# Side-chain substitutions in a nanobody designed against endoribonuclease HigB

The starting design was a nanobody (VHH) modelled against endoribonuclease HigB.

Target sequence: MIESFRNKALKRYWTKGDEKGLRADWRLRIKIILDAIEVAHSPEELDIIGFGFHALTGDKNGRYAITVSRNWRITFGWHNSDAIDLDLEDYHGK

Starting nanobody: QVQLVEYGGGSVQAGGYLRLSCVASGSTFSIYRMGWYRQAPGKERELVASIFSDGRANYADSVKGRFTISRDNAKNTVYLQMNSLKPEDTAVYYCAAKIFGPNGERYWGQGTQVTVSS

The two are predicted to dock like this:
């Protein structure tokens, strides 16, 4: 289950159904990703064709990423059977 | 604290249907995300379906299109309608309640057996 968020727009969407903080062209993609994360038992179940799923390294070790758009990812941690600290991150911002 | 009791388990033939119910007491039901889990012998307990207080539902891929979760907040009850049952659906089914958050306590019912024979 999804249990916590770093990103407020994702939190409002997931907990309240309020999608106003999400770009309109990402809403379906974000829904598909979050629905899959909700029911996954482990992060490895999210290695799905088209998700661009991968583990992060360095100071983000223990986190994972799934592609929303060319430059944007949903990132999250994992604890037991729960996804934690979901965020929406721009990979262009190097 | 919340107490959960499951009803409606039993034995059916493949292609049959069952309706499970879970009645909650002891806390405000409307603040909980409700879920149905199942555990087959020798397997880990898995989430089958979850439902928010506003009625938004999520399903495991193995049950999509066959199972429907619903809730009645006025009756403190969550339901699982199971259609087109298969032998692989054989498990103990558990009702669960959790307030959103990584530190929220998850409460469990005692479970109800569902057996699907070919």
């Amino acid at each position: 289950m999804i249990e916590s968020f770093r990103n407020k727009a994702l939190k409002r969407y997931w907990t309240k159904g309020d999608e106003k903080g999400l770009r309109a062209d990402w809403r379906l993609r974000i829904k598909i990703i979050l629905d899959a994360i909700e029911v996954a038992h482990s992060p490895e179940e999210l290695d799905i064709i088209g998700f661009g799923f991968h583990a992060l390294t360095g100071d983000k070790n223990g986190r994972y990423a799934i592609t929303v758009s060319r430059n944007w990812r949903i990132t999250f941690g994992w604890h037991n059977s729960d996804a934690i600290d979901l965020d929406l991150e721009d990979y262009h911002g190097k | 604290q919340v107490q959960l009791v499951e009803y409606g388990g039993g034995s059916v033939q493949a292609g049959g249907y069952l309706r499970l119910s879970c009645v909650a007491s002891g806390s405000t039901f409307s603040i909980y995300r409700m879920g149905w889990y199942r555990q087959a012998p020798g397997k880990e307990r898995e989430l089958v379906a979850s439902i928010f207080s506003d009625g938004r539902a999520n399903y495991a891929d193995s049950v999509k299109g066959r199972f429907t979760i619903s809730r009645d907040n006025a009756k403190n009850t969550v339901y699982l309608q199971m259609n087109s049952l298969k032998p692989e659906d054989t498990a103990v089914y558990y009702c669960a309640a959790k307030i959103f958050g990584p530190n929220g306590e998850r409460y469990w019912g005692q479970g109800t057996q569902v057996t699907v024979s070919s």

Numbering is sequential along each chain rather than by an antibody scheme, and residues are the nanobody's unless assigned to the target. All structures and binding effects were computed, not measured.

CDR3 lay along the target's N-terminus, with Lys98, Arg106 and CDR1's Arg33 forming salt bridges to target Glu3. CDR2 faced target Trp14, Thr15, Asp35 and Glu38, while framework residues met target Met1, Val39 and His41. Each variant was made from, and compared with, the best design so far, termed the incumbent.

## 1. Position 52

The first variant carried tyrosine in place of Phe52, a CDR2 residue that packed against target Trp14. It was predicted to impair binding. No reliable pose emerged; a hydroxyl on this rigid ring may have been hard to accommodate.

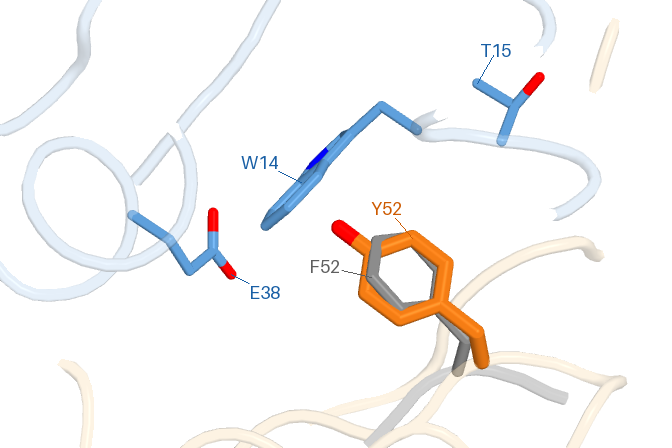
Tyrosine (orange) in place of Phe52 (gray), with target Trp14, Thr15 and Glu38 (blue). Here and below, any dashes link polar atoms that lie close in one sampled model; some don't hold up in repeat predictions, and the text doesn't count them.

## 2. Position 100

Isoleucine was tested in place of Phe100, which rested on target Glu3, Phe5 and Thr15 from CDR3. The substitution was predicted to be damaging. Placement became uncertain, perhaps because a branched chain could not cover the same surface as a flat ring.

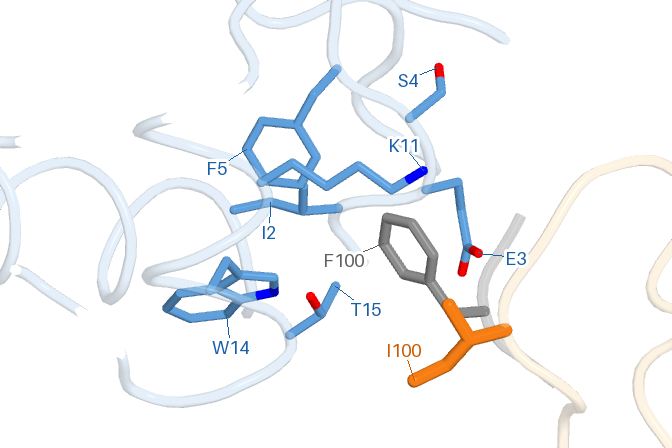
Isoleucine in place of Phe100, overlaid on the incumbent's pose near target Glu3, Phe5 and Thr15.

## 3. Positions 54 and 98

This variant combined tyrosine in place of Asp54, which grazed target Lys16 from CDR2, with histidine in place of Lys98, a partner of target Glu3. Together they were predicted to impair binding. The pose was unresolved, and their effects could not be separated.

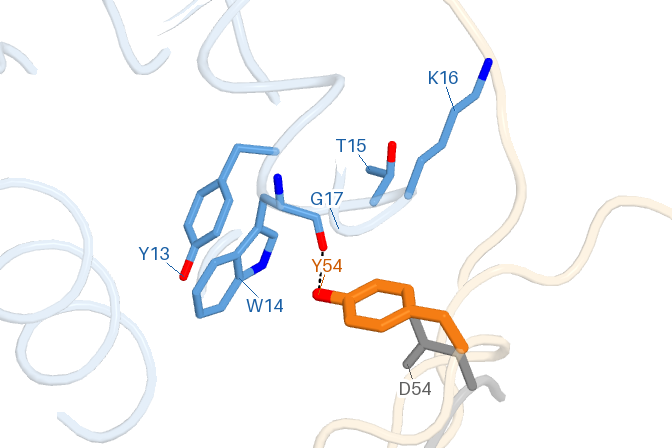
Tyrosine in place of Asp54, with target Tyr13 through Gly17.

## 4. Position 98

Valine in place of Lys98 altered a residue that both packed and paired with target Glu3. Binding was predicted to be impaired. No dependable pose was found, plausibly because valine lacks lysine's charge and reach.

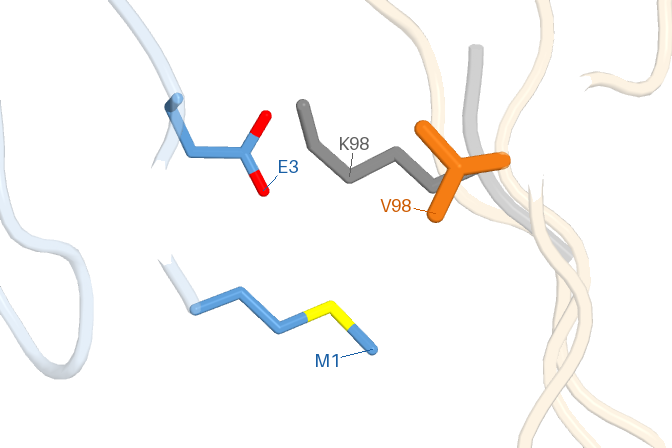
Valine in place of Lys98, overlaid on the incumbent's pose near target Met1 and Glu3.

## 5. Positions 31 and 52

Threonine in place of Ile31, a CDR1 residue without steady target contact, accompanied arginine in place of Phe52, which lay against target Trp14. The pair was predicted to improve binding greatly and became the incumbent.

Arg52 still packed on target Trp14 and also hydrogen-bonded to its backbone, while Thr31 made no steady contact. Arg56 gained a hydrogen bond to the target Tyr13 backbone, and Arg33 lost its salt bridge to target Glu38. Arginine's flat, hydrogen-donating tip suits such a site, although neither substitution was isolated.

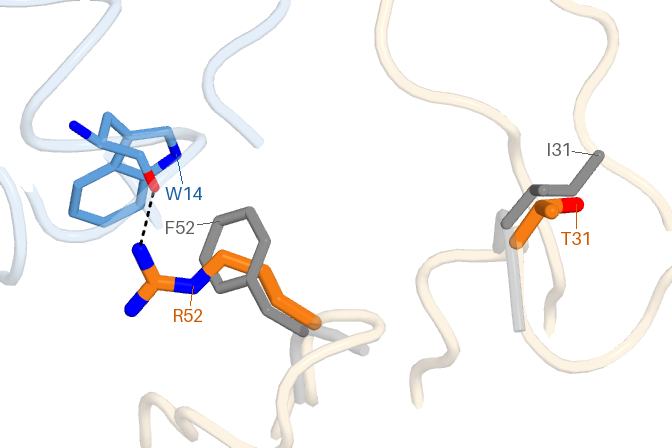
Arginine in place of Phe52 and threonine in place of Ile31, with target Trp14.

## 6. Position 54

Tyrosine in place of Asp54, now in marginal contact with target Thr15, was tested alone. It was predicted to be severely damaging. The pose became uncertain, which aspartate's sparse contacts did not explain.

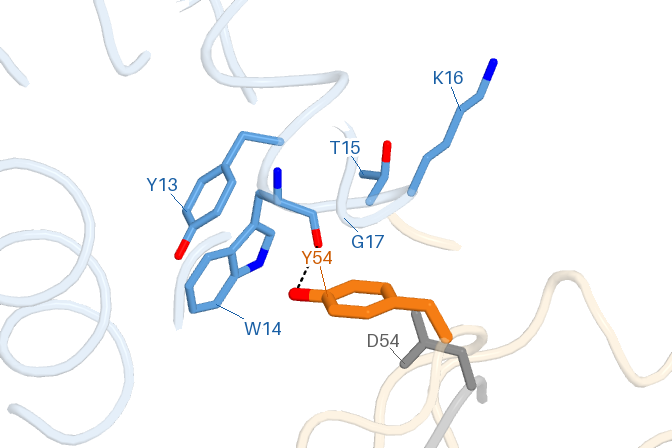
Tyrosine in place of Asp54, beside target Tyr13 through Gly17.

## 7. Position 58

In CDR2, Asn58 hydrogen-bonded to target Asp35 and packed on target Glu38. Histidine in place of Asn58 was predicted to impair binding sharply. It retained both contacts and reached target Trp14, but the nanobody shifted and Gly101 lost its backbone-to-backbone hydrogen bond with target Glu3. The larger ring may have displaced the interface.

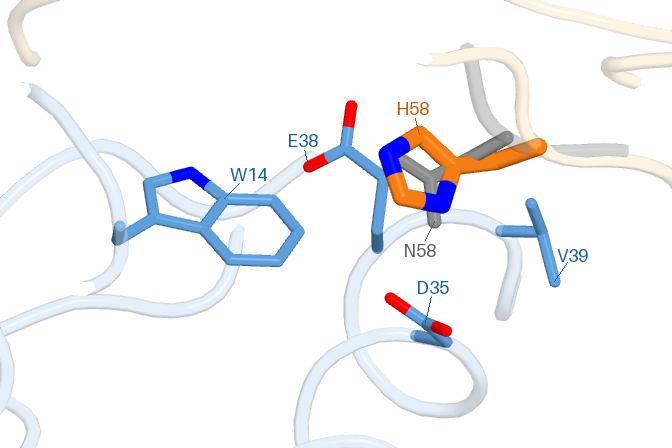
Histidine in place of Asn58, with target Trp14, Asp35, Glu38 and Val39.

## 8. Position 52

Isoleucine in place of Arg52 changed the residue that packed on target Trp14 and bonded to its backbone. The variant was predicted to be highly damaging. It had no reliable pose, consistent with isoleucine being shorter and lacking side-chain hydrogen-bond donors.

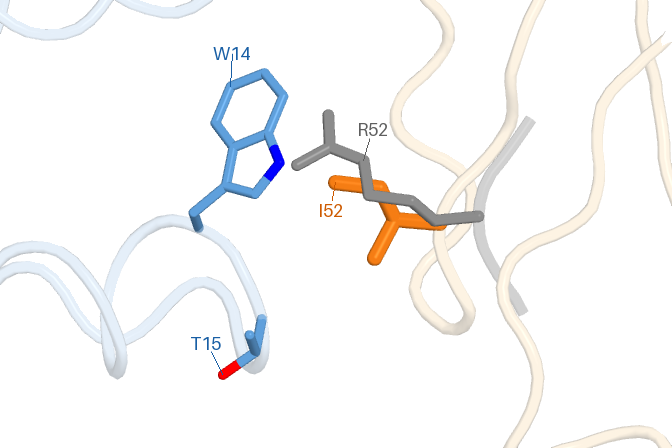
Isoleucine in place of Arg52, with target Trp14 and Thr15.

## 9. Positions 56 and 100

Proline in place of Arg56, which bonded from CDR2 to the backbone of target Tyr13 and Trp14, was paired with histidine in place of Phe100, which covered target Glu3, Phe5 and Thr15. The combination was predicted to impair binding severely. Docking was uncertain; proline's backbone constraint and missing donors, or histidine's polarity, could have been responsible.

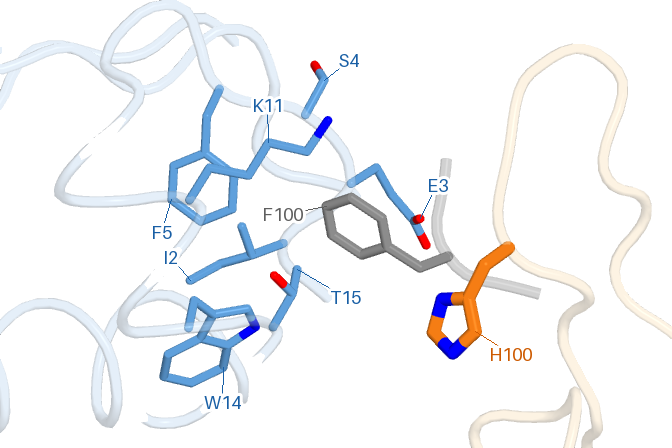
Histidine in place of Phe100, overlaid on the incumbent's pose near target Glu3, Phe5 and Thr15.

## 10. Position 33

Arg33 packed on target Met1, bonded to the target Ile2 backbone and paired with target Glu3. Glutamine in place of Arg33 was predicted to be advantageous and was carried forward.

Gln33 stayed against target Met1 and hydrogen-bonded to target Trp14 and Glu38. Leu47 gained packing on target Glu38, while Lys98 reached target Met1 and the target Glu3 backbone. Arg52 and Gly101 lost their hydrogen bonds to the backbone of target Trp14 and Glu3, respectively, and Pro102 left target Ser4. A shorter amide, able to donate and accept hydrogen bonds, apparently fitted better than another positive charge.

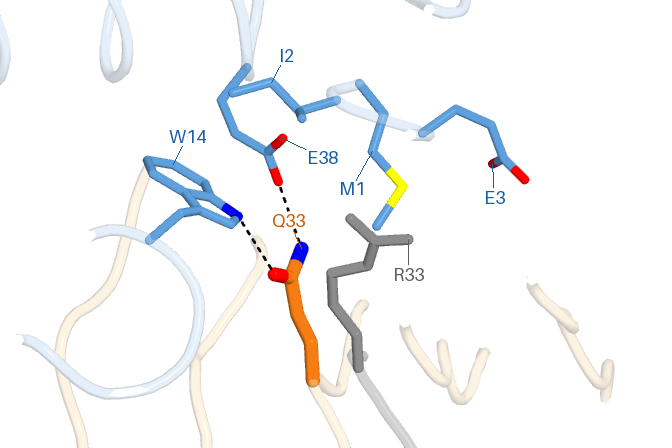
Glutamine in place of Arg33, with target Met1, Glu3, Trp14 and Glu38.

## 11. Position 54

Tyrosine in place of Asp54, which now brushed target Lys16 and Gly17, was tested on the new incumbent. Binding was predicted to be greatly impaired. The pose was unresolved, with no evident cause among the contacts.

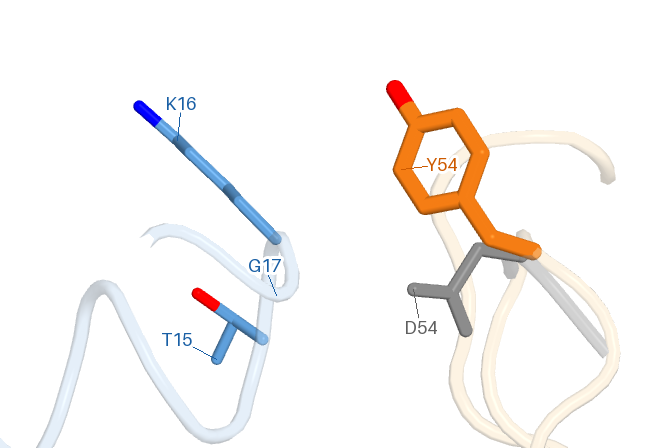
Tyrosine in place of Asp54, overlaid on the incumbent's pose near target Thr15, Lys16 and Gly17.

## 12. Position 98

Lys98 now touched target Met1 and held target Glu3 by both backbone and side chain. Histidine in place of Lys98 was predicted to be very damaging. No settled pose resulted, probably because histidine is shorter and mostly uncharged.

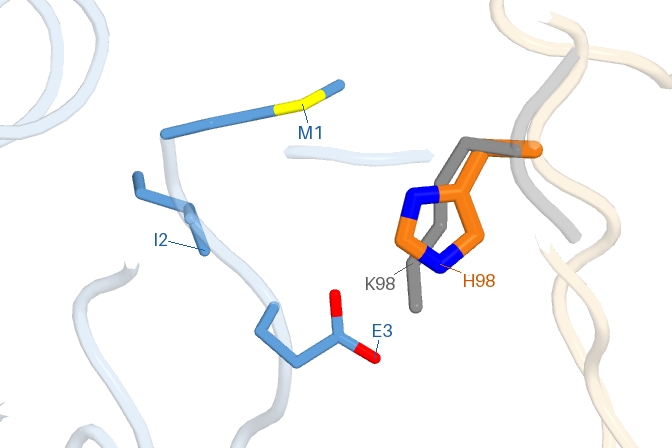
Histidine in place of Lys98, overlaid on the incumbent's pose near target Met1, Ile2 and Glu3.

## 13. Positions 52 and 100

Lysine in place of Arg52, which packed on target Trp14, came with valine in place of Phe100, which spanned target Ile2, Glu3, Phe5, Trp14 and Thr15. These were predicted to impair binding substantially. Placement was unreliable; both removed flat packing surfaces, so either may have contributed.

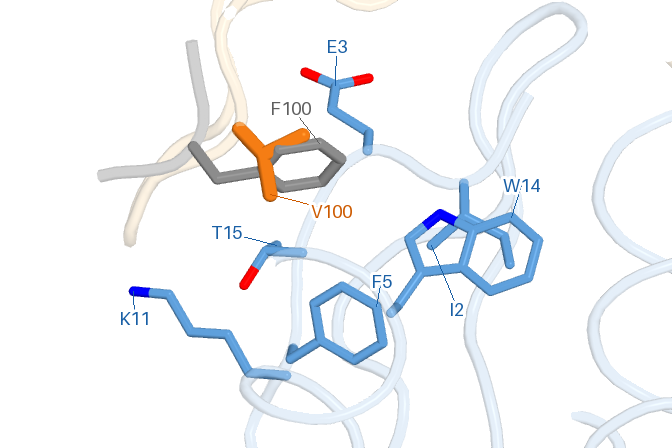
Valine in place of Phe100, with target Ile2, Glu3, Phe5, Trp14 and Thr15.

## 14. Positions 54 and 58

Tyrosine in place of Asp54, at the edge of target Lys16 and Gly17, was combined with valine in place of Asn58, which contacted target Asp35 and Glu38. The variant was predicted to improve binding and replaced the incumbent.

Tyr54 packed along target Trp14 through Gly17 and hydrogen-bonded to the backbone of target Tyr13 and Trp14. Val58 packed on target Asp35 and Glu38. Arg52 and Arg56 both formed salt bridges to target Asp35, and Arg56 exchanged its bonds to the target backbone for one to the target Tyr13 side chain. Glu46 lost a hydrogen bond to target His41.

Tyrosine alone had fared poorly on the same incumbent, so its effect depended on position 58. Valine may have freed target Asp35 for the arginines, opening the backbone to tyrosine, but it was not tested alone.

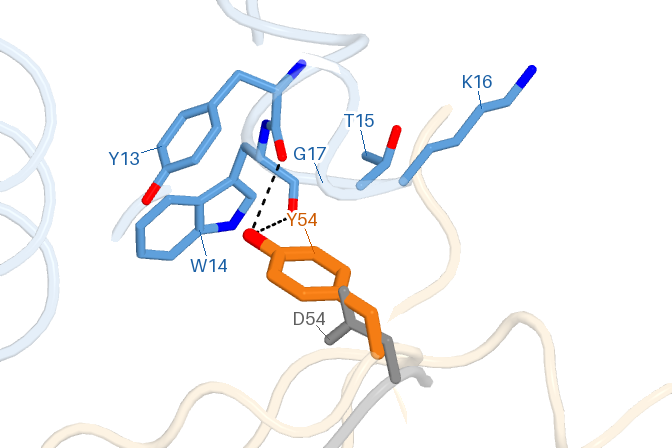
Tyrosine in place of Asp54, alongside target Tyr13 through Gly17.

## 15. Position 52

Lysine in place of Arg52, now contacting target Trp14 and Asp35, was tested by itself. It was predicted to be damaging. Lys52 still packed on target Trp14 but lacked the salt bridge, while Tyr54 and Phe100 lost packing on target Trp14 and Ile2, respectively. Positive charge alone seemed insufficient without arginine's reach and shape.

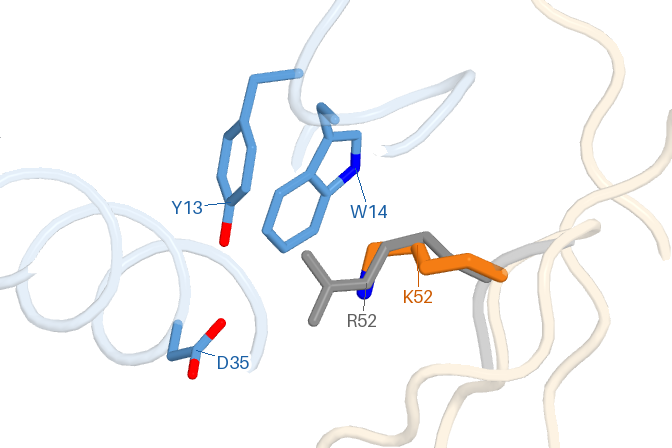
Lysine in place of Arg52, with target Tyr13, Trp14 and Asp35.

## 16. Position 98

Asparagine in place of Lys98 altered the side chain gripping target Glu3. This was predicted to impair binding drastically. The pose was indeterminate, suggesting that a short, neutral amide could not replace the salt bridge.

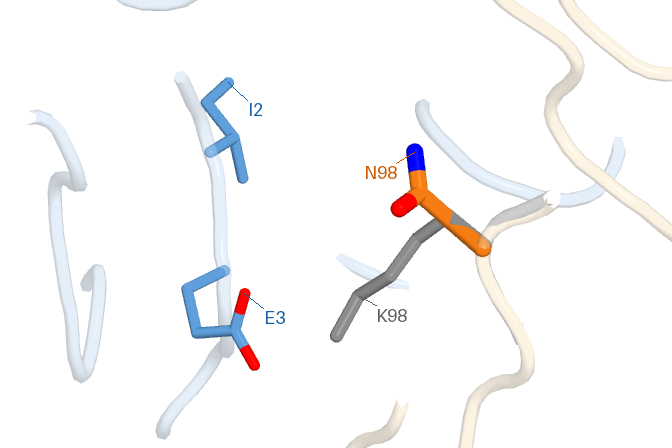
Asparagine in place of Lys98, overlaid on the incumbent's pose near target Ile2 and Glu3.

## 17. Position 59

Tyr59 in CDR2 only skimmed target Val39. Tryptophan in place of Tyr59 was predicted to be tolerated, with essentially no change, and was not retained. The larger ring remained just as peripheral, which probably explained the result.

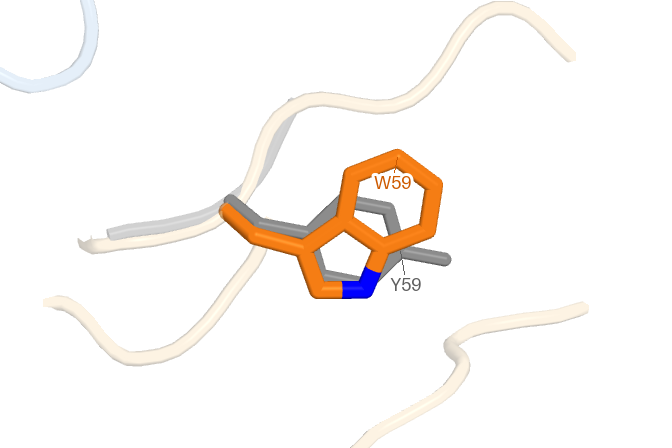
Tryptophan in place of Tyr59, with no target residue close enough to draw.

## 18. Position 99

Ile99 in CDR3 had no steady target contact. Aspartate in place of Ile99 was predicted to be advantageous and was retained. Asp99 also stayed clear of the target, but the backbones of Leu47 and Phe100 gained hydrogen bonds to target His41 and Lys11, respectively. Any benefit was presumably indirect, perhaps through loop conformation.

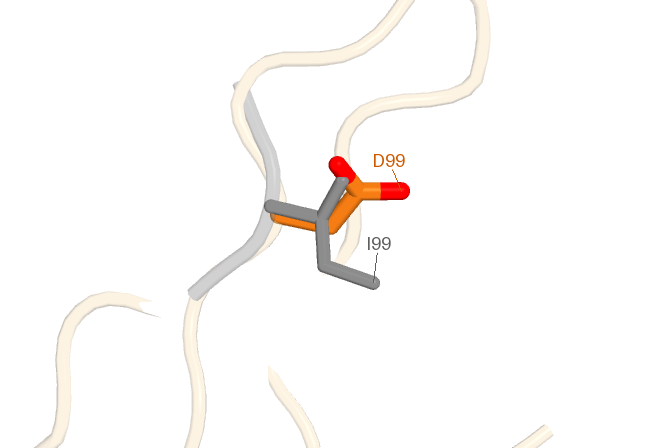
Aspartate in place of Ile99, with no target residue close enough to draw.

## Final design and target preferences

Variant 18 was best overall, carrying Thr31, Gln33, Arg52, Tyr54, Val58 and Asp99. It was predicted to improve binding greatly over the start, with a confidently modelled interface.

Final nanobody: QVQLVEYGGGSVQAGGYLRLSCVASGSTFSTYQMGWYRQAPGKERELVASIRSYGRAVYADSVKGRFTISRDNAKNTVYLQMNSLKPEDTAVYYCAAKDFGPNGERYWGQGTQVTVSS

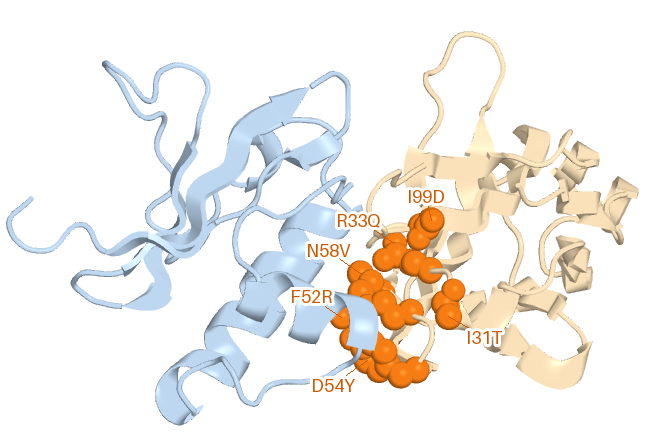
The final complex, with the target pale blue, the nanobody pale orange and substituted side chains as orange spheres.

At the target's N-terminus, the predictions favored a long, positive lysine at 98 for target Glu3 and a broad, nonpolar phenylalanine at 100 between target Phe5 and Trp14. Around the target's helices, they favored a neutral glutamine at 33 for target Trp14 and Glu38, and arginine at 52, joined by Arg56 at target Asp35. Tyrosine at 54 was favored only alongside the compact valine at 58. Aspartate at 99 appeared to help indirectly, while position 59 was indifferent to a larger ring.

The predictions argued against shorter, neutral residues at 98, isoleucine at 100, histidine at 58, and tyrosine, isoleucine or lysine at 52. Proline at 56 and histidine or valine at 100 were disfavored only in combinations, leaving their individual costs uncertain.